The surface that this nanobody covered was a largely hydrophobic patch of helices, bordered by a short strand and loops, on an SCP2 sterol-binding domain-containing protein from an Anaerolineae bacterium. Every structure and outcome described here was computed, and none came from a binding measurement.

The target sequence was: MAVFATSDDFYAVMQVIFDRLIADPGATKDFQSRKMIVRIKGTDPDVEIWLNGKTNPIQASIGPQPGRADLDLLLAVDLLHRILTDQESLRAAFMDGRLKVSGNVFRAMQLADLFRKIEAIYPDVMREQGYAV

The starting nanobody was: EVQLVESGGGLVQPGGSLRLSCAASGFTISDAVMAWFRQAPGKEREFVAESINPRNIDYGASVVGRFTMSRDDSKNTVYLQMNSLRAEDTAVYYCAALRWRGNYPSTVYWGQGTLVTVSS

This is the structural model for those sequences.
Amino acid sequence: MAVFATSDDFYAVMQVIFDRLIADPGATKDFQSRKMIVRIKGTDPDVEIWLNGKTNPIQASIGPQPGRADLDLLLAVDLLHRILTDQESLRAAFMDGRLKVSGNVFRAMQLADLFRKIEAIYPDVMREQGYAV
Amino acid sequence: EVQLVESGGGLVQPGGSLRLSCAASGFTISDAVMAWFRQAPGKEREFVAESINPRNIDYGASVVGRFTMSRDDSKNTVYLQMNSLRAEDTAVYYCAALRWRGNYPSTVYWGQGTLVTVSS
Repeated sequence: MAVFATSDDFYAVMQVIFDRLIADPGATKDFQSRKMIVRIKGTDPDVEIWLNGKTNPIQASIGPQPGRADLDLLLAVDLLHRILTDQESLRAAFMDGRLKVSGNVFRAMQLADLFRKIEAIYPDVMREQGYAV
Repeated sequence: EVQLVESGGGLVQPGGSLRLSCAASGFTISDAVMAWFRQAPGKEREFVAESINPRNIDYGASVVGRFTMSRDDSKNTVYLQMNSLRAEDTAVYYCAALRWRGNYPSTVYWGQGTLVTVSS
């Protein structure tokens, strides 16, 4: 059974996460310094998030957006959940192709700090939203 | 100590071929994403090819169909076979390695580069 029954369920959680990260002056500084636009596409449910690191503060947007991203990430939403709850290796998912990166993989490395910060608060936000994690 | 040492660069005529090698030490390339980049004078460093493993290799649009990357994990070495060379392929070619630190990627390691000149 999918962790999120609908895209709106997923978006509600992610909106809380990004609101907290953006409200914390130090949490997004590294990502902002990279000046990248990142698109994250998820499946099951179909979701799309855009992270704009070229603005101050950074912007997180839900759903399709005009323009082009510098990096595209594609993965199943349940895989993202397992990674963010330490049930699955980010390295393994990348190496075996379950996490797909379009563009320069070496530039994608520069997202690691932001991803760690999301991972640090994700289980707490999930519990606050009524999920068992 | 991590080191990447490129070799095989040189002067070659248009339409010619050249094979670059990158010998890695201080880590095992089977645990890394390996890549080739190039930098022409006055230009930004350009992605050429990357290998997640021996069978998952992607190429930059400007070189696809002409260049072939390979890796020999038993020799801790990656290669770039460059065919049908053109003047615009003139650049310093860099080997690069992305290693993992636990579950997350770490700092990219770069070689010193090898010069390829394509000229009549």

Numbering runs sequentially along each chain, without an antibody scheme. At the start, the binder's CDR3 lay across target Leu90, Phe94, Phe106 and Met109, while CDR1 and CDR2 met Phe94 and Val105. Every change was made in the binder, on the running best of the moment.

## Variant 1: positions 35 and 103

Changing alanine 35 to methionine and asparagine 103 to glutamine left predicted binding about the same. Ala35, in CDR1, had rested against target Phe106, which the longer methionine only grazed, and binder Ala96 and Leu98 lost that ring too. In CDR3, glutamine kept the hydrogen bond to target Ser89 but gave up asparagine's bonds to the backbone of Leu90 and Arg91. These losses did not explain the level outcome, and neither change was kept.

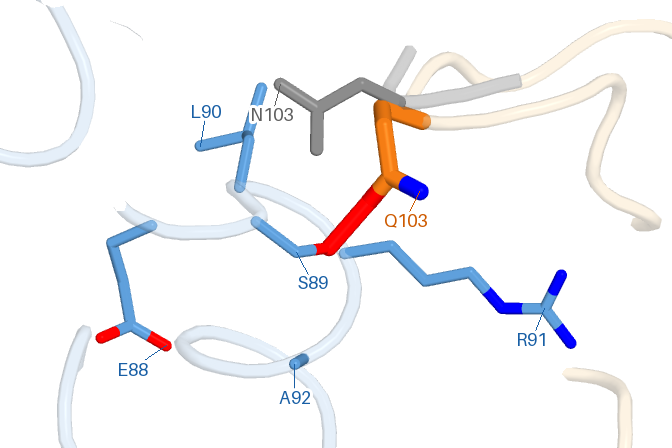
Asparagine 103 to glutamine near target Ser89, Leu90 and Arg91, with the old side chain gray, the new one orange and target residues blue. Only one of the repeated predictions is pictured each time, with dashes for its possible hydrogen bonds; the description keeps to bonds found in a majority of the models.

## Variant 2: aromatics at 35 and 103

With alanine 35 to tryptophan and asparagine 103 to tyrosine, predicted binding was far weaker, and the binder could not be placed reliably. Tryptophan may have crowded target Phe106, or tyrosine may have been too large for the backbone site at target Leu90 and Arg91. Both were discarded.

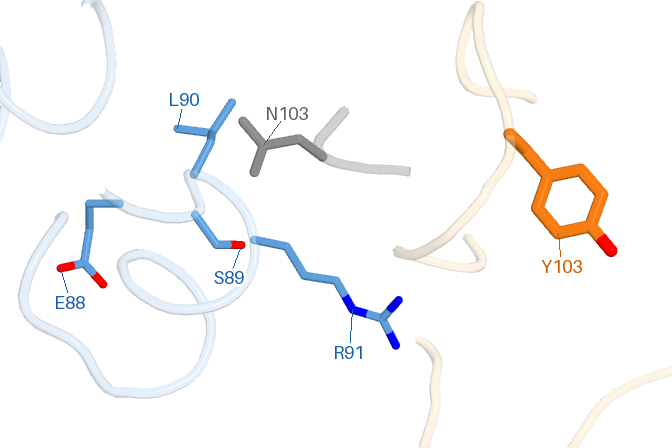
Asparagine 103 to tyrosine, laid onto the earlier design's pose, beside target Ser89, Leu90 and Arg91.

## Variant 3: positions 96 and 98

Alanine 96 to aspartate, with leucine 98 to isoleucine, made little difference to predicted binding. Both CDR3 positions still touched target Phe106, and isoleucine, an isomer of leucine, also held on to Met109. Binder Val33 gained target Met109 and binder Val108 gained target Gln110, without evident benefit. The starting design remained the running best.

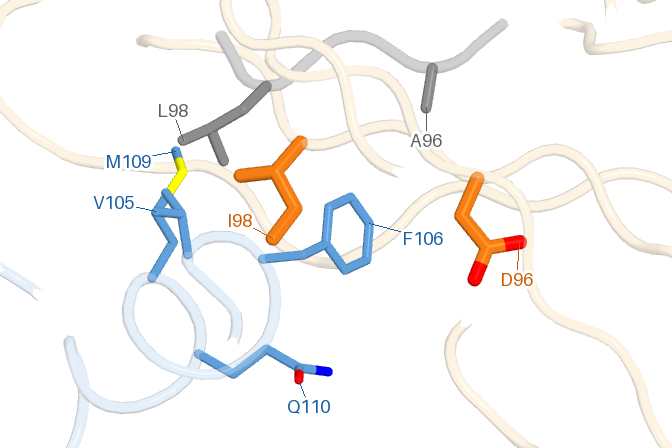
Leucine 98 to isoleucine and alanine 96 to aspartate, near target Phe106 and Met109.

## Variant 4: positions 50 and 53

Next came glutamate 50 to asparagine and asparagine 53 to glutamine, both in CDR2, and predicted binding became far stronger. Glu50 had simply leaned on target Val105. Asparagine kept that contact and added a hydrogen bond to the Val105 backbone, while framework Phe47 of the binder reached target Gly103. A neutral amide can both donate and accept hydrogen bonds, and it probably cost less to bury than a carboxylate.

Position 53 stayed peripheral, brushing target Met95 before and Met95, Asp96 and Gly97 afterward. The contacts pointed to position 50, although the changes were not separated. Both entered the running best.

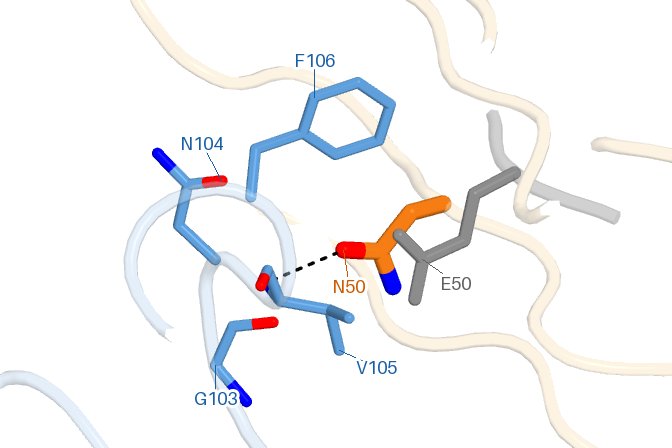
Glutamate 50 to asparagine beside target Gly103, Asn104, Val105 and Phe106.

## Variant 5: positions 58, 100 and 104

Aspartate 58 to tyrosine, tryptophan 100 to phenylalanine and tyrosine 104 to phenylalanine together gave stronger predicted binding. In CDR2, Asp58 had only skimmed the target strand from Val101 to Gly103, whereas tyrosine lay against Ser102 and Gly103. Glycine leaves the backbone exposed, which can suit a flat ring.

In CDR3, Phe100 kept tryptophan's contacts with target Arg91 and Phe94 and added Met95. Tyr104 had been touching target Arg116 in the running best; phenylalanine, lacking the hydroxyl, settled among the nonpolar Leu90, Ala112 and Phe115. Binder Leu98 also gained target Val105, though binder Phe47 and Ile52 lost target Gly103 and Met95, respectively. All three changes were carried forward, sharing the credit.

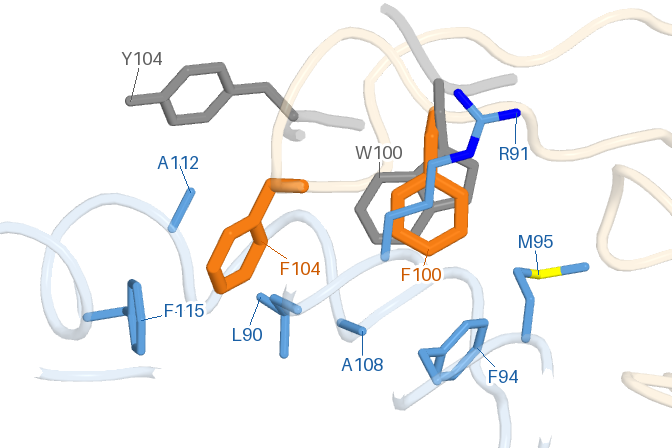
Tyrosine 104 to phenylalanine and tryptophan 100 to phenylalanine, among target Leu90, Arg91, Phe94, Met95, Ala112 and Phe115.

## Variant 6: positions 103 and 108

After asparagine 103 to aspartate and valine 108 to isoleucine, predicted binding was essentially unchanged. Aspartate, nearly the same shape as asparagine, preserved the hydrogen bonds to the backbone of target Leu90 and Arg91 and restored one to Ser89, which the running best lacked. Isoleucine, late in CDR3, met target Phe106 and Met109 just as valine had. The pair was not retained.

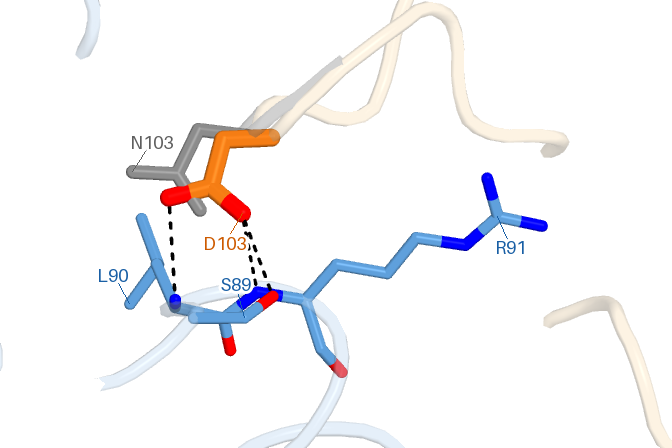
Asparagine 103 to aspartate beside target Ser89, Leu90 and Arg91.

## Variant 7: positions 53 and 58

Glutamine 53 to tryptophan and tyrosine 58 to aspartate weakened predicted binding. Glutamine had made glancing contact from target Phe94 to Gly97, and tryptophan, for all its size, only brushed Met95. Asp58 still touched target Ser102 and hydrogen-bonded to the Gly103 backbone, and binder Phe47 regained Gly103. Perhaps these did not replace the broad face of tyrosine, though tryptophan may also have contributed. The running best stood.

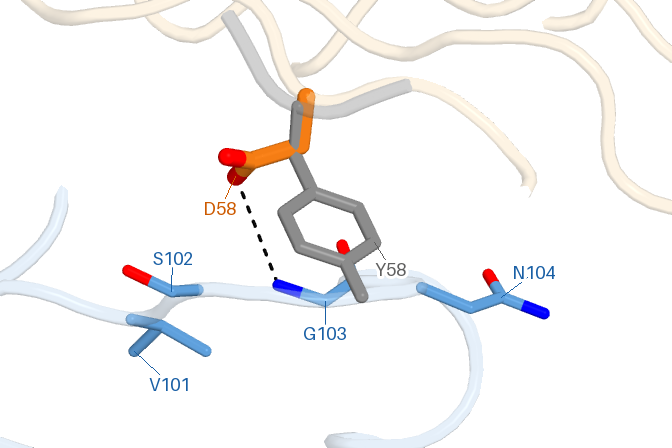
Tyrosine 58 to aspartate along target Val101, Ser102, Gly103 and Asn104.

## Variant 8: positions 100 and 106

Predicted binding was much weaker with phenylalanine 100 to glutamine and serine 106 to valine, and no trustworthy complex emerged. Phe100 had covered target Arg91, Phe94 and Met95, while Ser106, also in CDR3, had hardly reached target Met109. Replacing a well-seated ring with a polar amide seemed the likelier cause. Both changes were dropped.

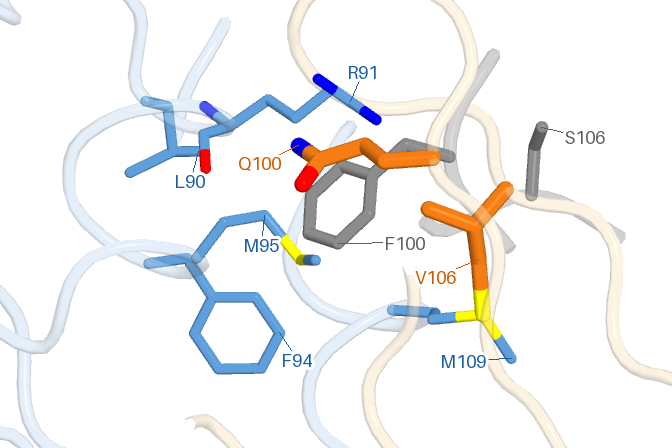
Phenylalanine 100 to glutamine and serine 106 to valine, with target Arg91, Phe94, Met95 and Met109.

## Variant 9: positions 50 and 58

Asparagine 50 to glutamate, paired with tyrosine 58 to lysine, left predicted binding far weaker. In the running best, Asn50 hydrogen-bonded to the backbone of both target Gly103 and Val105. Glutamate kept only the Val105 bond, consistent with its inability to donate hydrogen bonds. Lysine bonded to the target Val101 backbone but gave up tyrosine's contacts with Ser102 and Gly103.

Farther away, binder Asn103 lost its bond to target Arg91 and binder Phe104 lost target Ala112, suggesting a wider shift. Neither change survived.

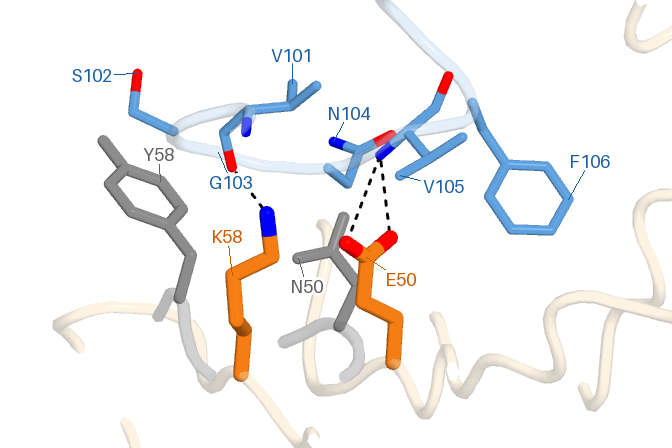
Asparagine 50 to glutamate and tyrosine 58 to lysine, along target Val101 to Phe106.

## Variant 10: positions 52, 53 and 100

This variant combined isoleucine 52 to threonine, glutamine 53 to asparagine and phenylalanine 100 to arginine. Predicted binding weakened sharply, with no dependable placement of the binder. Ile52, in CDR2, had nestled against target Phe94, Val101 and Val105, a greasy site for threonine's hydroxyl. Arginine put a positive charge where a ring had met target Arg91 and Phe94. Either could have been costly, more plausibly than the peripheral change at 53, and all were set aside.

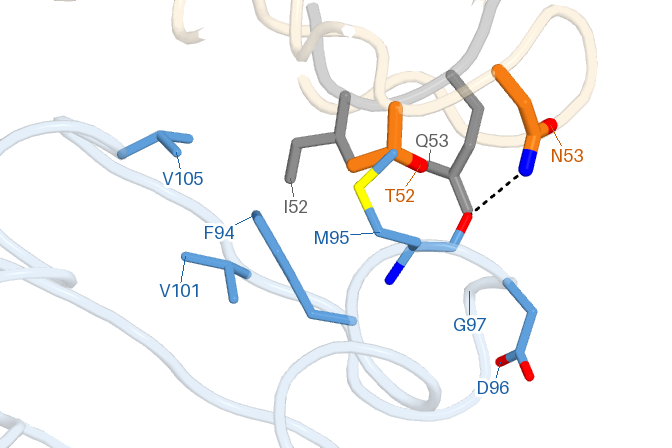
Isoleucine 52 to threonine and glutamine 53 to asparagine, near target Phe94, Met95, Val101 and Val105.

## Variant 11: positions 58 and 105

Tyrosine 58 to arginine and proline 105 to phenylalanine also produced much weaker predicted binding, and the binder's position was uncertain. Arginine removed the ring lying along target Ser102 and Gly103. In CDR3, phenylalanine may have been too bulky where proline had touched target Met109. The effects could not be separated, and the running best stayed.

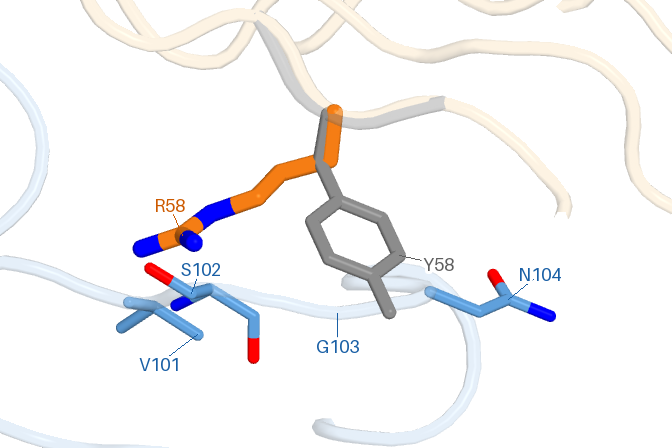
Tyrosine 58 to arginine, laid onto the earlier design's pose, beside target Val101 to Asn104.

## Variant 12: positions 103 and 105

With asparagine 103 to aspartate and proline 105 to glutamate, predicted binding grew stronger. Aspartate again added a hydrogen bond to target Ser89 while holding the backbone of Leu90 and Arg91. Glutamate made only slight contact with target Met109, but binder Phe100 and Phe104 now both reached that methionine. Meanwhile binder Val33, Leu98 and Val108 lost target Phe106, Val105 and Met109, respectively.

Since Asp103 had brought no gain alongside Ile108, the benefit may have depended on position 105. Removing proline perhaps let the loop resettle, or the added negative charge may have suited a site containing target Arg91 and Arg116. Both changes joined the running best.

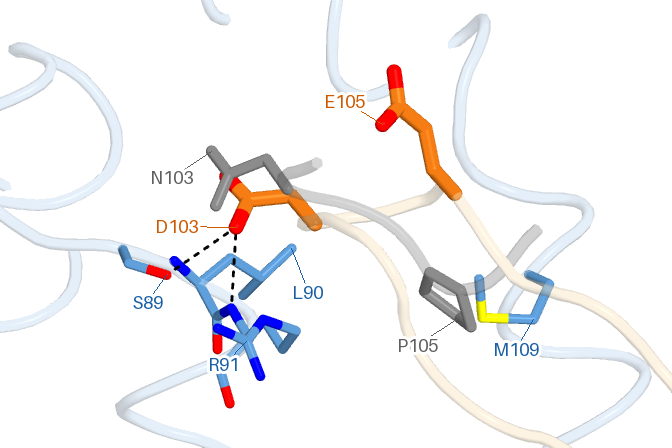
Asparagine 103 to aspartate and proline 105 to glutamate, with target Ser89, Leu90, Arg91 and Met109.

## Variant 13: positions 56, 106 and 108

Asparagine 56 to serine, serine 106 to isoleucine and valine 108 to isoleucine left predicted binding roughly level. Position 56, in CDR2, grazed target Val101 either way, and position 108 still met target Phe106. Ile106 made firmer contact with target Met109 than serine had, but the extra nonpolar surface brought no evident gain. None was adopted.

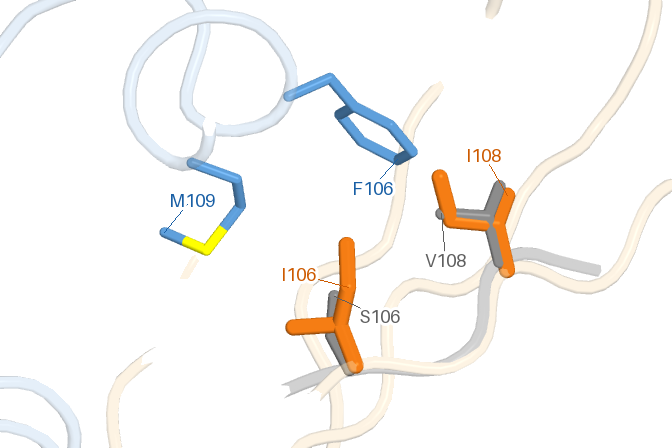
Valine 108 to isoleucine and serine 106 to isoleucine, beside target Phe106 and Met109.

## Variant 14: positions 29 and 54

For isoleucine 29 to leucine in CDR1 and proline 54 to aspartate in CDR2, predicted binding hardly moved. Neither position made lasting contact with the target before or after, which probably explained the tolerance. The running best was unchanged.

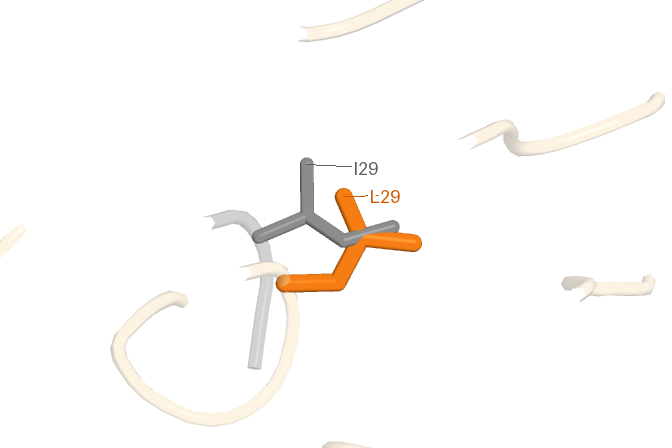
Isoleucine 29 to leucine, with no target residue close enough to be drawn.

## Variant 15: positions 52 and 106

Isoleucine 52 to valine, with serine 106 to isoleucine, gave similar predicted binding. The shorter valine kept target Phe94 but lost Val105, while Ile106 again reached target Met109. As Ile106 had also appeared in another neutral variant, a smaller nonpolar residue at 52 seemed tolerable. These changes were not kept.

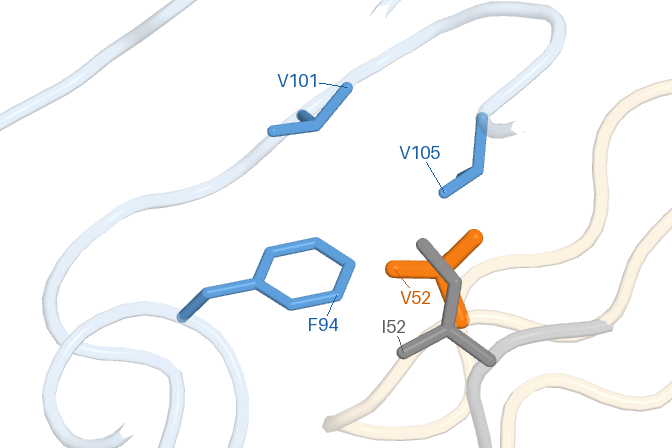
Isoleucine 52 to valine near target Phe94, Val101 and Val105.

## Variant 16: positions 98 and 105

Leucine 98 to tyrosine and glutamate 105 to lysine made predicted binding far weaker. Leucine had spanned target Phe106 and Met109; tyrosine met Val105 and Phe106 instead. Lysine lost even glutamate's faint contact with Met109 and reversed the charge. A poorly fitting ring, unfavorable charge or both could have been responsible, and neither change was kept.

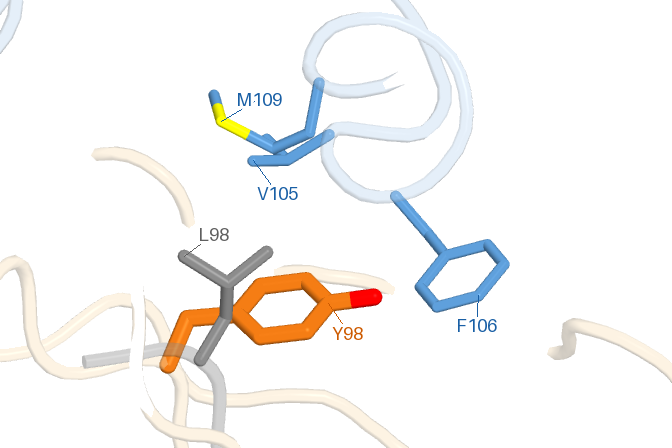
Leucine 98 to tyrosine among target Val105, Phe106 and Met109.

## The overall best and what the predictions favored

Variant 12 was the best overall, with far stronger predicted binding than the start and a confidently modelled interface. It carried Asn50, Gln53, Tyr58, Phe100, Asp103, Phe104 and Glu105.

Its sequence was: EVQLVESGGGLVQPGGSLRLSCAASGFTISDAVMAWFRQAPGKEREFVANSIQPRNIYYGASVVGRFTMSRDDSKNTVYLQMNSLRAEDTAVYYCAALRFRGDFESTVYWGQGTLVTVSS

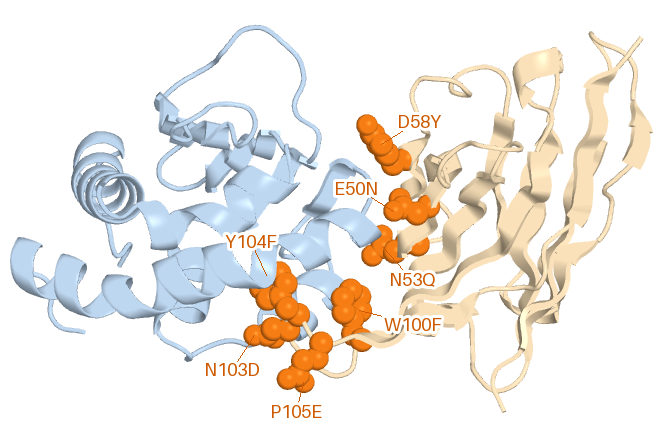
The final complex, with the target pale blue, the binder pale orange and side chains that differ from the start as orange spheres.

The predictions favored a nonpolar center. Binder Phe100 covered target Arg91, Phe94, Met95 and Met109, while binder Phe104 met Leu90, Met109, Leu111, Ala112 and Phe115. Aliphatic residues suited binder positions 52 and 98, and binder Ala35, Phe37, Ala96 and Val108 helped enclose target Phe106.

Around that center, the predictions favored short polar side chains that reached the target backbone: asparagine at binder position 50 for target Gly103 and Val105, and aspartate or asparagine at 103 for target Leu90 and Arg91. They also favored tyrosine at 58 along the target strand, and glutamate at 105 in company with Asp103.

Because changes came in groups, the cautions were inferences. The predictions argued against glutamate at binder position 50, charged residues at 58, polar residues at 100 and possibly 52, large rings at 35, 98, 103 or 105, and lysine at 105.